Biochemist: What is the target?

Structural biologist: An XRE family transcriptional regulator from Lactobacillales, or possibly one domain of it. Our binder is a nanobody, numbered sequentially along its chain.

Biochemist: Here is the target sequence: MYADKDKIEWLLFESGKSLYEIQKKSGVAATTVADLAHKRSSIERMRFDNAAKLTKLADQLKEEATE

And the starting nanobody: EVQLVESGGGVVQPGGSLRLSCVASRIDFSILLAAWYRQTPGNQRDWLATINTGGDTRYADSVKGRFTVSRDNAKNTVYLQMNSLRPEDTALYYCRDNTYGYWGQGTLVTVSS

The two are predicted to dock like this:
């Protein structure tokens, strides 16, 4: 597993997926996702396991878009 | 039901300005992540700008410095101020609730010489 800040930012702000859909598909808690999007917390200091889950979802969505 | 209604679109010459509005009903924009997108025929909707509840904004490179997103929570409204418009900005412009995924119906902007 790995974490990538740029992919998480793309996921939250550019991907076209709602925060509701992101929490459901990534398994990251709704409050964690919302806090990142509203800058109540930071990607740089988030738990690695949560960052990896968001990064994995971003990768899955980018791969689906190229099919 | 939840509705987002865009307005302010129209025809403008290159270099001109327009201000788009997005009024929400049955949903409270003050607690949402709001965004603007645009779409040309036959293409996907392109992300333009996002504003969060704290007023933090992000912009696509193609519009940075020309477009400004803002919000008026008292009116349950989000705005897109578009300056220095170019023919390539011609599109159907959508506002979106990026928290739950609701879309508006779109407002057409035409920039023509």
């Amino acid at each position: 597993m790995y974490a990538d800040k740029d992919k998480i930012e793309w996921l939250l702000f550019e991907s076209g997926k709602s925060l509701y859909e992101i929490q459901k598909k990534s398994g990251v808690a709704a409050t964690t996702v919302a806090d990142l999007a509203h800058k109540r917390s930071s990607i740089e200091r988030m738990r690695f396991d949560n960052a990896a889950k968001l990064t994995k979802l971003a990768d899955q969505l980018k791969e689906e878009a190229t099919e | 039901e939840v509705q987002l209604v865009e307005s302010g679109g129209g025809v403008v010459q290159p270099g001109g300005s327009l201000r788009l509005s997005c009024v929400a009903s049955r949903i409270d924009f003050s607690i949402l992540l709001a965004a603007w997108y645009r779409q040309t025929p036959g293409n996907q909707r392109d992300w333009l700008a996002t504003i969060n509840t704290g007023g933090d904004t992000r912009y696509a490179d193609s519009v940075k410095g020309r477009f400004t997103v803002s919000r008026d929570n008292a009116k349950n409204t989000v705005y897109l101020q578009m300056n220095s418009l170019r023919p390539e900005d011609t599109a159907l412009y959508y506002c979106r609730d990026n928290t739950y995924g609701y879309w508006g119906q779109g407002t057409l902007v035409t920039v023509s010489s």

Where is the site?

Structural biologist: It spans the target's helical Phe13 and Glu14, a loop through Gly16, then Leu19 and Tyr20, plus a patch from Ala37 to Lys39. Every structure and binding outcome here is computed, not measured.

Biochemist: Should the nanobody mutations Arg96→His, Asn98→Arg and Thr99→Phe be avoided?

Structural biologist: Together, yes; predicted binding drops. The original CDR3 residues hydrogen-bond to the target backbone at Gly16, Leu19 and Tyr20. The mutant has no reliable pose, so crowding by the larger side chains at 98 and 99 is only a guess.

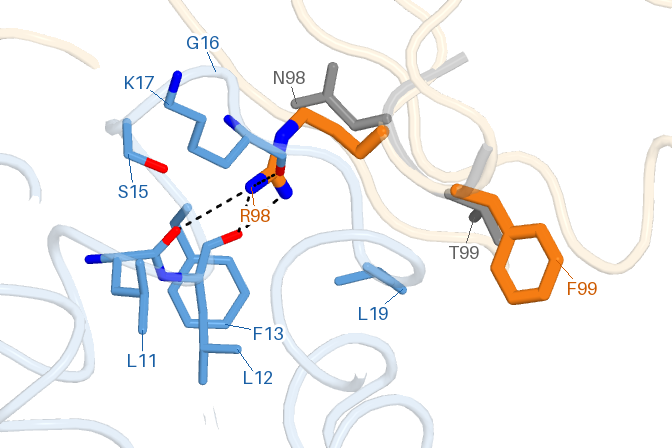
Asn98→Arg and Thr99→Phe near target Phe13, Gly16 and Leu19, with old side chains gray, new ones orange and target residues blue. The close-ups each come from a single predicted structure, whose polar contacts are dashed; the text counts only contacts that most of the models share.

Biochemist: Is Leu32→Met with Asp56→Glu and Thr99→Pro an upgrade or a downgrade?

Structural biologist: A predicted downgrade. In the incumbent, our best design so far, Leu32 grazes target His38, Asp56 rests against Lys39, and Thr99 makes backbone hydrogen bonds. The mutant's placement is uncertain, but proline lacks an amide hydrogen and could disrupt that bonding.

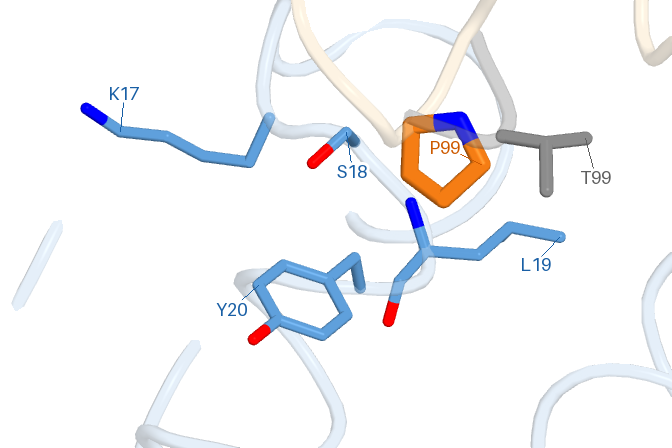
Thr99→Pro, overlaid on the incumbent's pose, near target Leu19 and Tyr20.

Biochemist: What's the verdict on Thr50→Asn, Arg96→Glu and Asn98→Asp?

Structural biologist: Unfavorable: much weaker predicted binding, with no trustworthy pose. The originals bond to the target backbone at Phe13, Gly16 and Leu19. Two new carboxylates might sit poorly near backbone carbonyls.

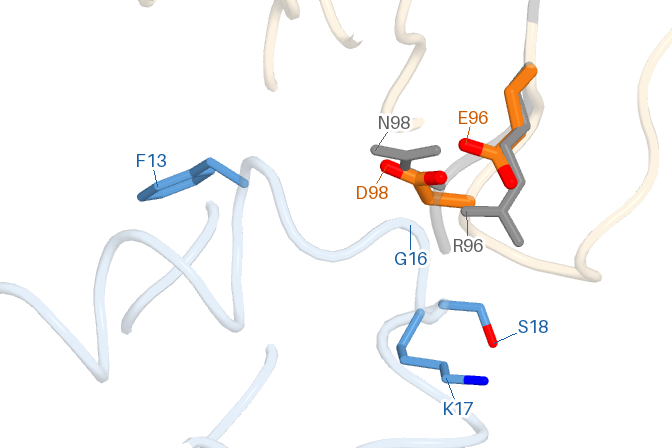
Asn98→Asp and Arg96→Glu, overlaid on the incumbent's pose, near target Phe13 and Gly16.

Biochemist: Should we avoid Asn52→Ser, Asp56→Thr and Arg58→Leu?

Structural biologist: As a set, yes; modelled binding falls. In CDR2, Asn52 bonds to the backbone of target Ala37, Asp56 meets Lys39 and Arg58 lies against Phe13. Without a dependable mutant structure, I can't say which change matters.

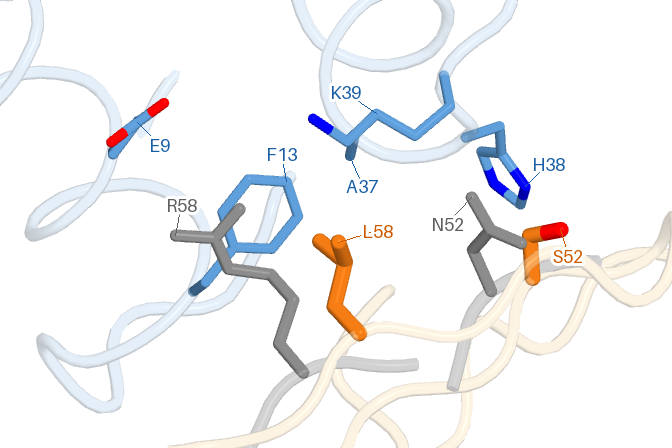
Arg58→Leu and Asn52→Ser near target Phe13, Ala37 and His38.

Biochemist: Upgrade or downgrade for Thr53→Ser, Arg96→His and Asn98→Leu?

Structural biologist: A large predicted upgrade, and our new incumbent. Ser53 preserves the contacts with target His38. His96 keeps the bond to Gly16 and now nestles against it, while Leu98 keeps its backbone bond to Leu19 and adds packing on Phe13 and Gly16. The nanobody's framework Tyr37 also gains bonds to the Glu14 and Gly16 backbone. Snugger packing plausibly helps, though no mutation is isolated. His96 also appeared in the first mutant, so its company evidently matters.

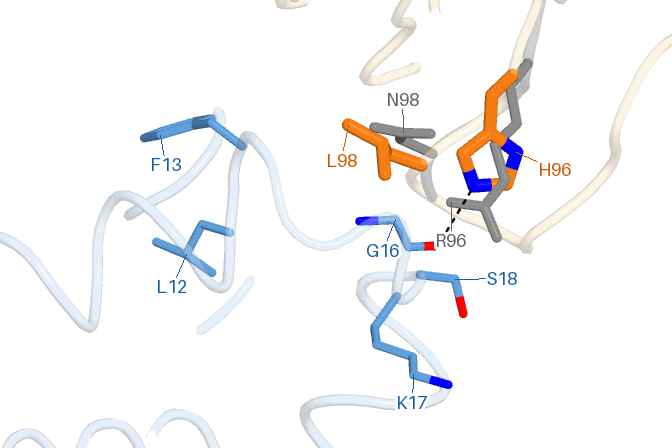
Asn98→Leu and Arg96→His near target Phe13 and Gly16.

Biochemist: What's the verdict on Asp56→Tyr?

Structural biologist: Favorable: stronger predicted binding, so it carries forward. Aspartate contacted only target Lys39; tyrosine reaches Phe13 too. Its ring probably suits both the phenyl group and lysine's hydrocarbon stem. Elsewhere, the nanobody's Ile31 gains a backbone bond to His38, while Leu98 loses touch with Phe13.

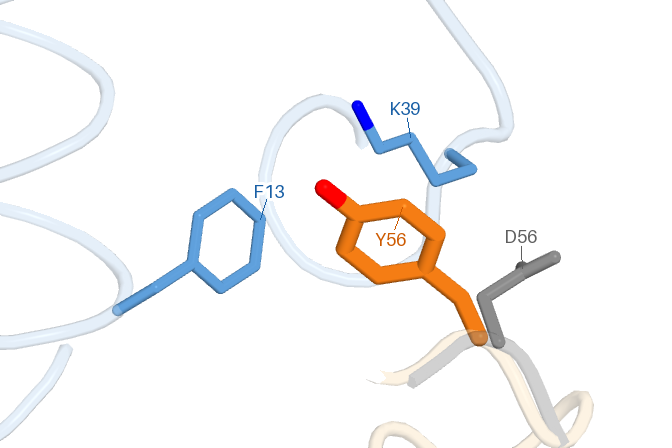
Asp56→Tyr with target Phe13 and Lys39.

Biochemist: Should Asp28→Thr, Ile31→Leu and Tyr100→Gln be avoided?

Structural biologist: No, they boost predicted binding, and all three join the incumbent. The contacts don't explain why. Position 28 makes no lasting contact either way, Leu31 gives up the bond to target His38, and Gln100 merely brushes Ser18 and Tyr20, where tyrosine had been brushing Ser18. The nanobody's Leu33 and Ser53 even shed some contacts.

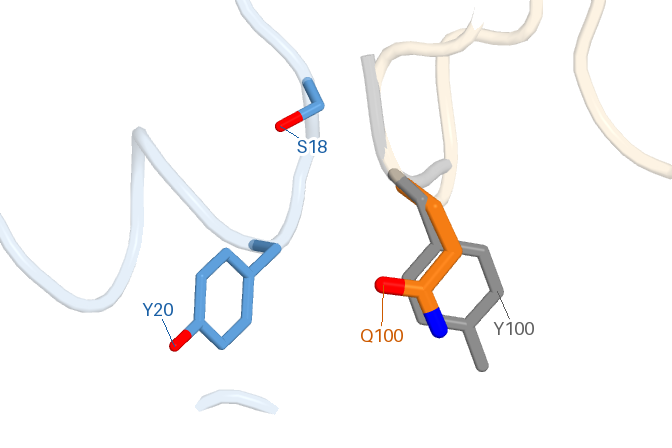
Tyr100→Gln with target Ser18 and Tyr20.

Biochemist: Is Ser53→Thr an upgrade or a downgrade?

Structural biologist: Neither; it's predicted to be a sideways move, and serine stays. Serine hydrogen-bonds to target His38, whereas threonine hardly reaches it. That bond seems dispensable, and this reversal suggests Ser53 was not the main source of the earlier large gain.

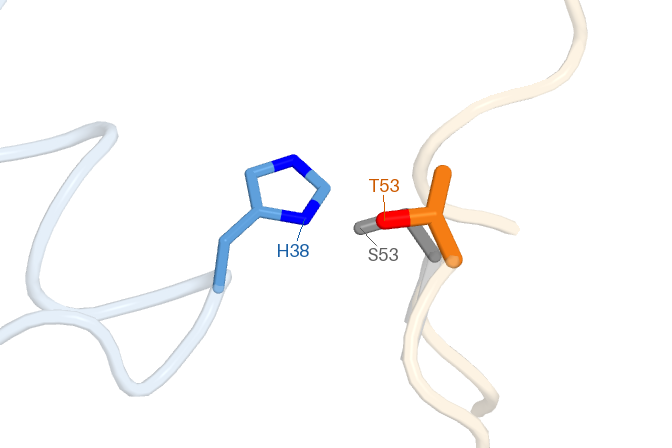
Ser53→Thr with target His38.

Biochemist: And the verdict on Tyr56→Arg?

Structural biologist: Unfavorable: far weaker predicted binding, with no convincing pose. Tyrosine packs against target Phe13 and Lys39. Arginine removes the ring and would bring positive charge near the lysine, a likely double penalty.

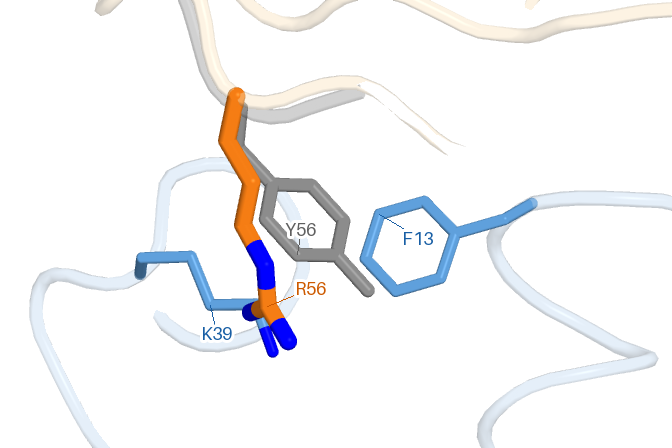
Tyr56→Arg, overlaid on the incumbent's pose, with target Phe13 and Lys39.

Biochemist: Should we steer clear of Leu33→Tyr, Ser53→Val and Thr99→Ser?

Structural biologist: In combination, yes; computed binding drops. In CDR1, Leu33 touched target Leu19, while Tyr33 also reaches Phe13, Ala37 and His38 and bonds to the Leu12 backbone. Ser99 keeps the backbone bond to Tyr20. However, Val53 trades its His38 hydrogen bond for packing, and the nanobody's Asn52 stops packing there. The bulky tyrosine may disturb the fit; extra contacts don't guarantee improvement.

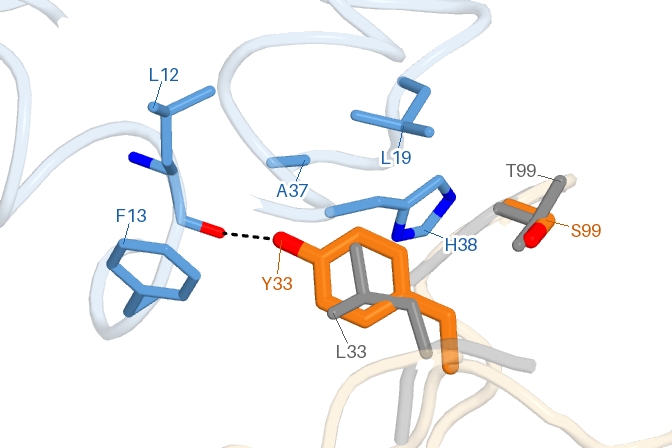
Leu33→Tyr and Thr99→Ser near target Leu12, Phe13, Leu19 and His38.

Biochemist: Do Leu98→Val, Thr99→Asn and Gly101→Ala make an upgrade or a downgrade?

Structural biologist: A steep predicted downgrade, without a settled pose. Leu98 and Thr99 pair with the target backbone at Leu19 and Tyr20, and Gly101 skims Ser18. Shorter valine might lose leucine's fit against Gly16, or replacing glycine might strain CDR3.

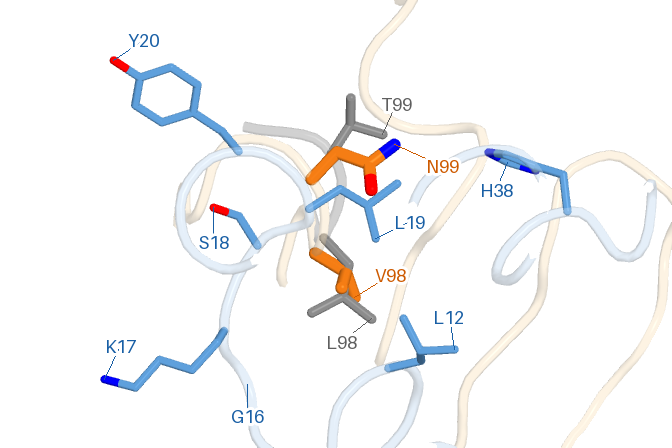
Leu98→Val and Thr99→Asn, overlaid on the incumbent's pose, near target Gly16, Leu19 and Tyr20.

Biochemist: What's the verdict on Leu32→Ser, Asn52→Tyr and Thr99→Val?

Structural biologist: Unfavorable: much weaker modelled binding. Position 32 still only grazes target His38, but Tyr52 abandons asparagine's Ala37 bond and His38 packing to lean on Lys39. Val99 bonds to Leu19 instead of Tyr20, and the nanobody's Ser53 and Tyr56 lose their holds on His38 and Phe13, respectively. Perhaps the larger residue at 52 displaces CDR2.

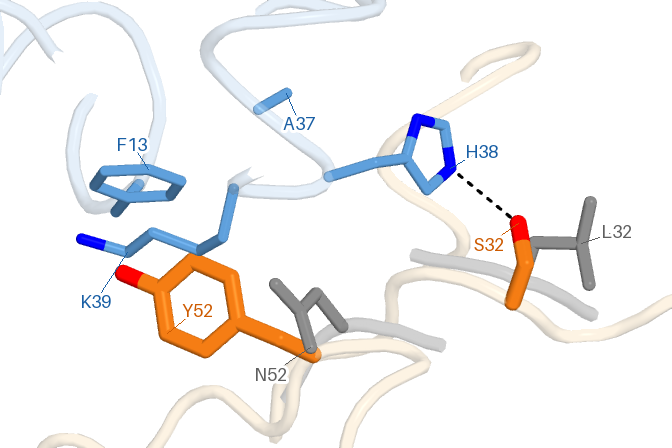
Asn52→Tyr and Leu32→Ser near target Ala37, His38 and Lys39.

Biochemist: Should Asn52→Gln, Arg58→Tyr and Leu98→Val be avoided?

Structural biologist: Together, yes; predicted binding falls sharply and the pose is uncertain. In the incumbent, Arg58 forms salt bridges with target Glu9 and Glu14, which tyrosine cannot replace. The contacts of Asn52 with Ala37 and Leu98 with Gly16 are also at risk, so the blame can't be assigned.

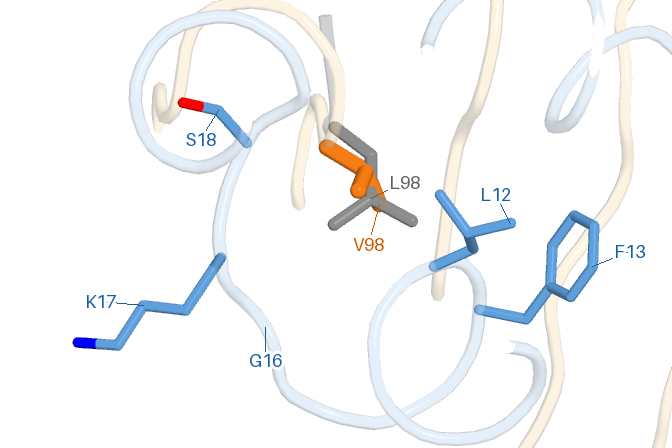
Leu98→Val, overlaid on the incumbent's pose, near target Phe13 and Gly16.

Biochemist: Is Ser53→Arg an upgrade or a downgrade?

Structural biologist: A large predicted downgrade, with no reliable placement. Serine bonds to target His38, but threonine lost that bond harmlessly, so arginine's bulk or charge is the likelier problem.

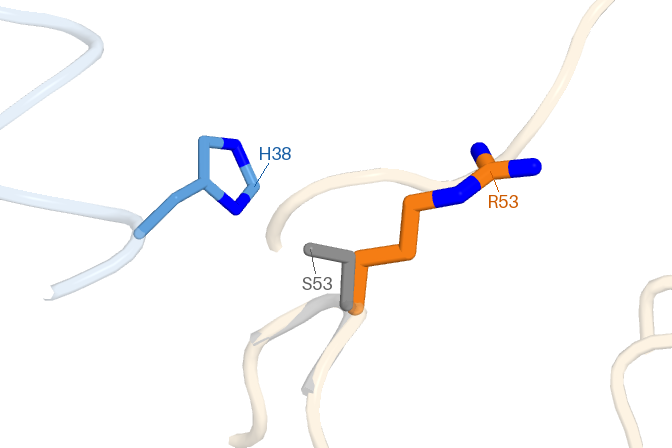
Ser53→Arg, overlaid on the incumbent's pose, with target His38.

Biochemist: What's the verdict on Ser53→Val, Leu98→Met and Thr99→Arg?

Structural biologist: Unfavorable: predicted binding is far weaker. These positions contact target His38, Gly16, Leu19 and Tyr20 in the incumbent, but the mutant finds no dependable pose. An earlier mutant with Val53 still docked, which tentatively points to the CDR3 changes.

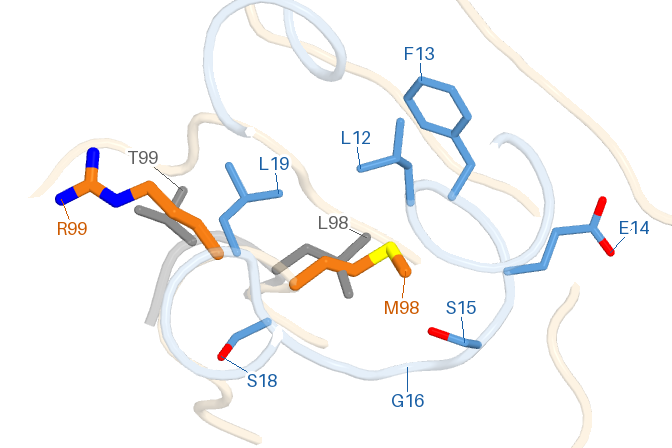
Leu98→Met and Thr99→Arg, overlaid on the incumbent's pose, near target Gly16, Ser18 and Leu19.

Biochemist: Should we avoid Tyr56→Met, Arg58→Lys and Thr99→Asp?

Structural biologist: As a group, yes; computed binding drops greatly, though the contacts don't show why. Met56 still packs against target Phe13 and Lys39, Lys58 retains both salt bridges, and Asp99 keeps the backbone bond to Tyr20.

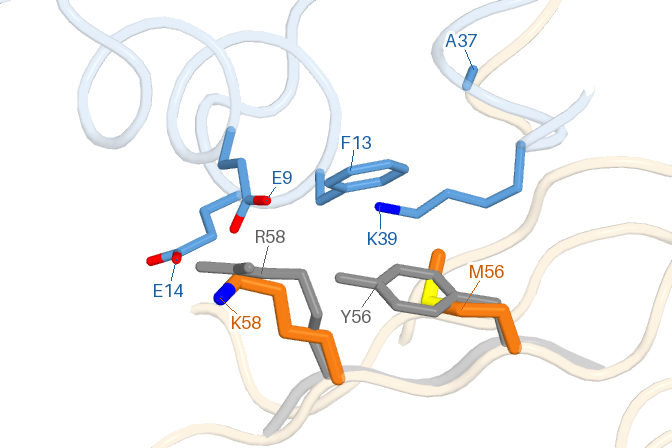
Arg58→Lys and Tyr56→Met near target Glu9, Phe13, Glu14 and Lys39.

Biochemist: Upgrade or downgrade for Leu33→Ala, Asn52→Lys and Gln100→Met?

Structural biologist: A major predicted downgrade, again without a clear pose. Gln100 was only marginally involved, but alanine probably loses leucine's packing on target Leu19, and lysine may be too long to copy asparagine's bond to Ala37.

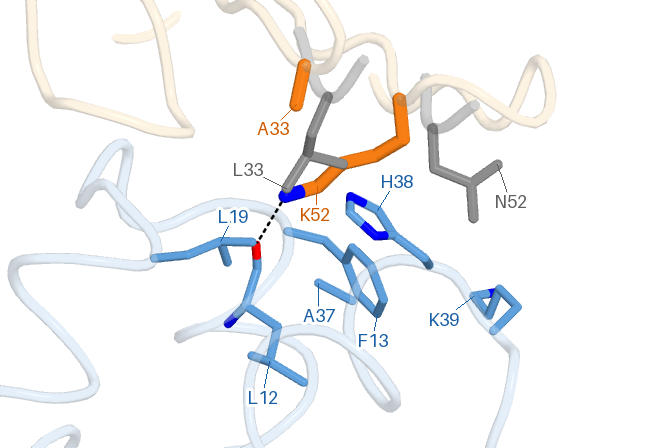
Asn52→Lys and Leu33→Ala near target Leu19, Ala37 and His38.

Biochemist: Which design comes out best overall?

Structural biologist: The one carrying Asp28→Thr, Ile31→Leu, Thr53→Ser, Asp56→Tyr, Arg96→His, Asn98→Leu and Tyr100→Gln. It is predicted to bind far better than the start, with a confidently modelled interface.

Its sequence is: EVQLVESGGGVVQPGGSLRLSCVASRITFSLLLAAWYRQTPGNQRDWLATINSGGYTRYADSVKGRFTVSRDNAKNTVYLQMNSLRPEDTALYYCHDLTQGYWGQGTLVTVSS

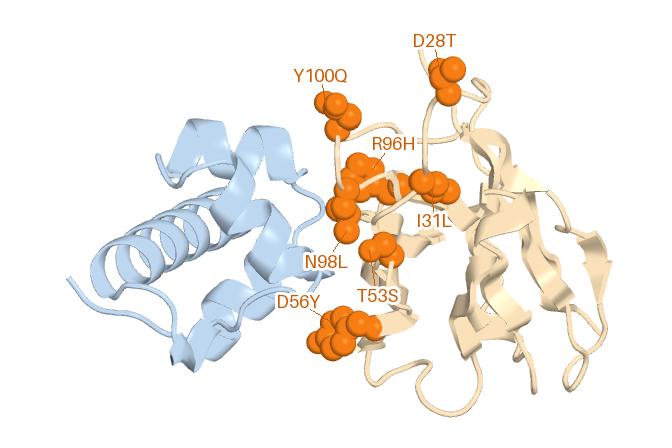
The final complex, target pale blue and nanobody pale orange, with side chains that differ from the start as orange spheres.

Biochemist: So what does this target want from a binder?

Structural biologist: The predictions favor packing around its Phe13 and hydrogen bonds to its exposed backbone. The nanobody's Tyr37, Trp47 and Thr50 supply such bonds from Phe13 to Gly16. His96 and Leu98 fit against Gly16, Leu98 and Thr99 pair with the backbone of Leu19 and Tyr20, and Leu33 adds hydrophobic contact with Leu19. In CDR2, they favor a compact amide at 52 for Ala37, a small hydroxyl residue at 53 beside His38, an aromatic ring at 56 against Phe13 and Lys39, and arginine at 58 for Glu9 and Glu14.

The clearest thing to avoid is arginine at 53 or 56. Replacing Asn52, Leu98 or Thr99 also goes with weaker predicted binding, but always alongside other mutations, so those warnings are less certain.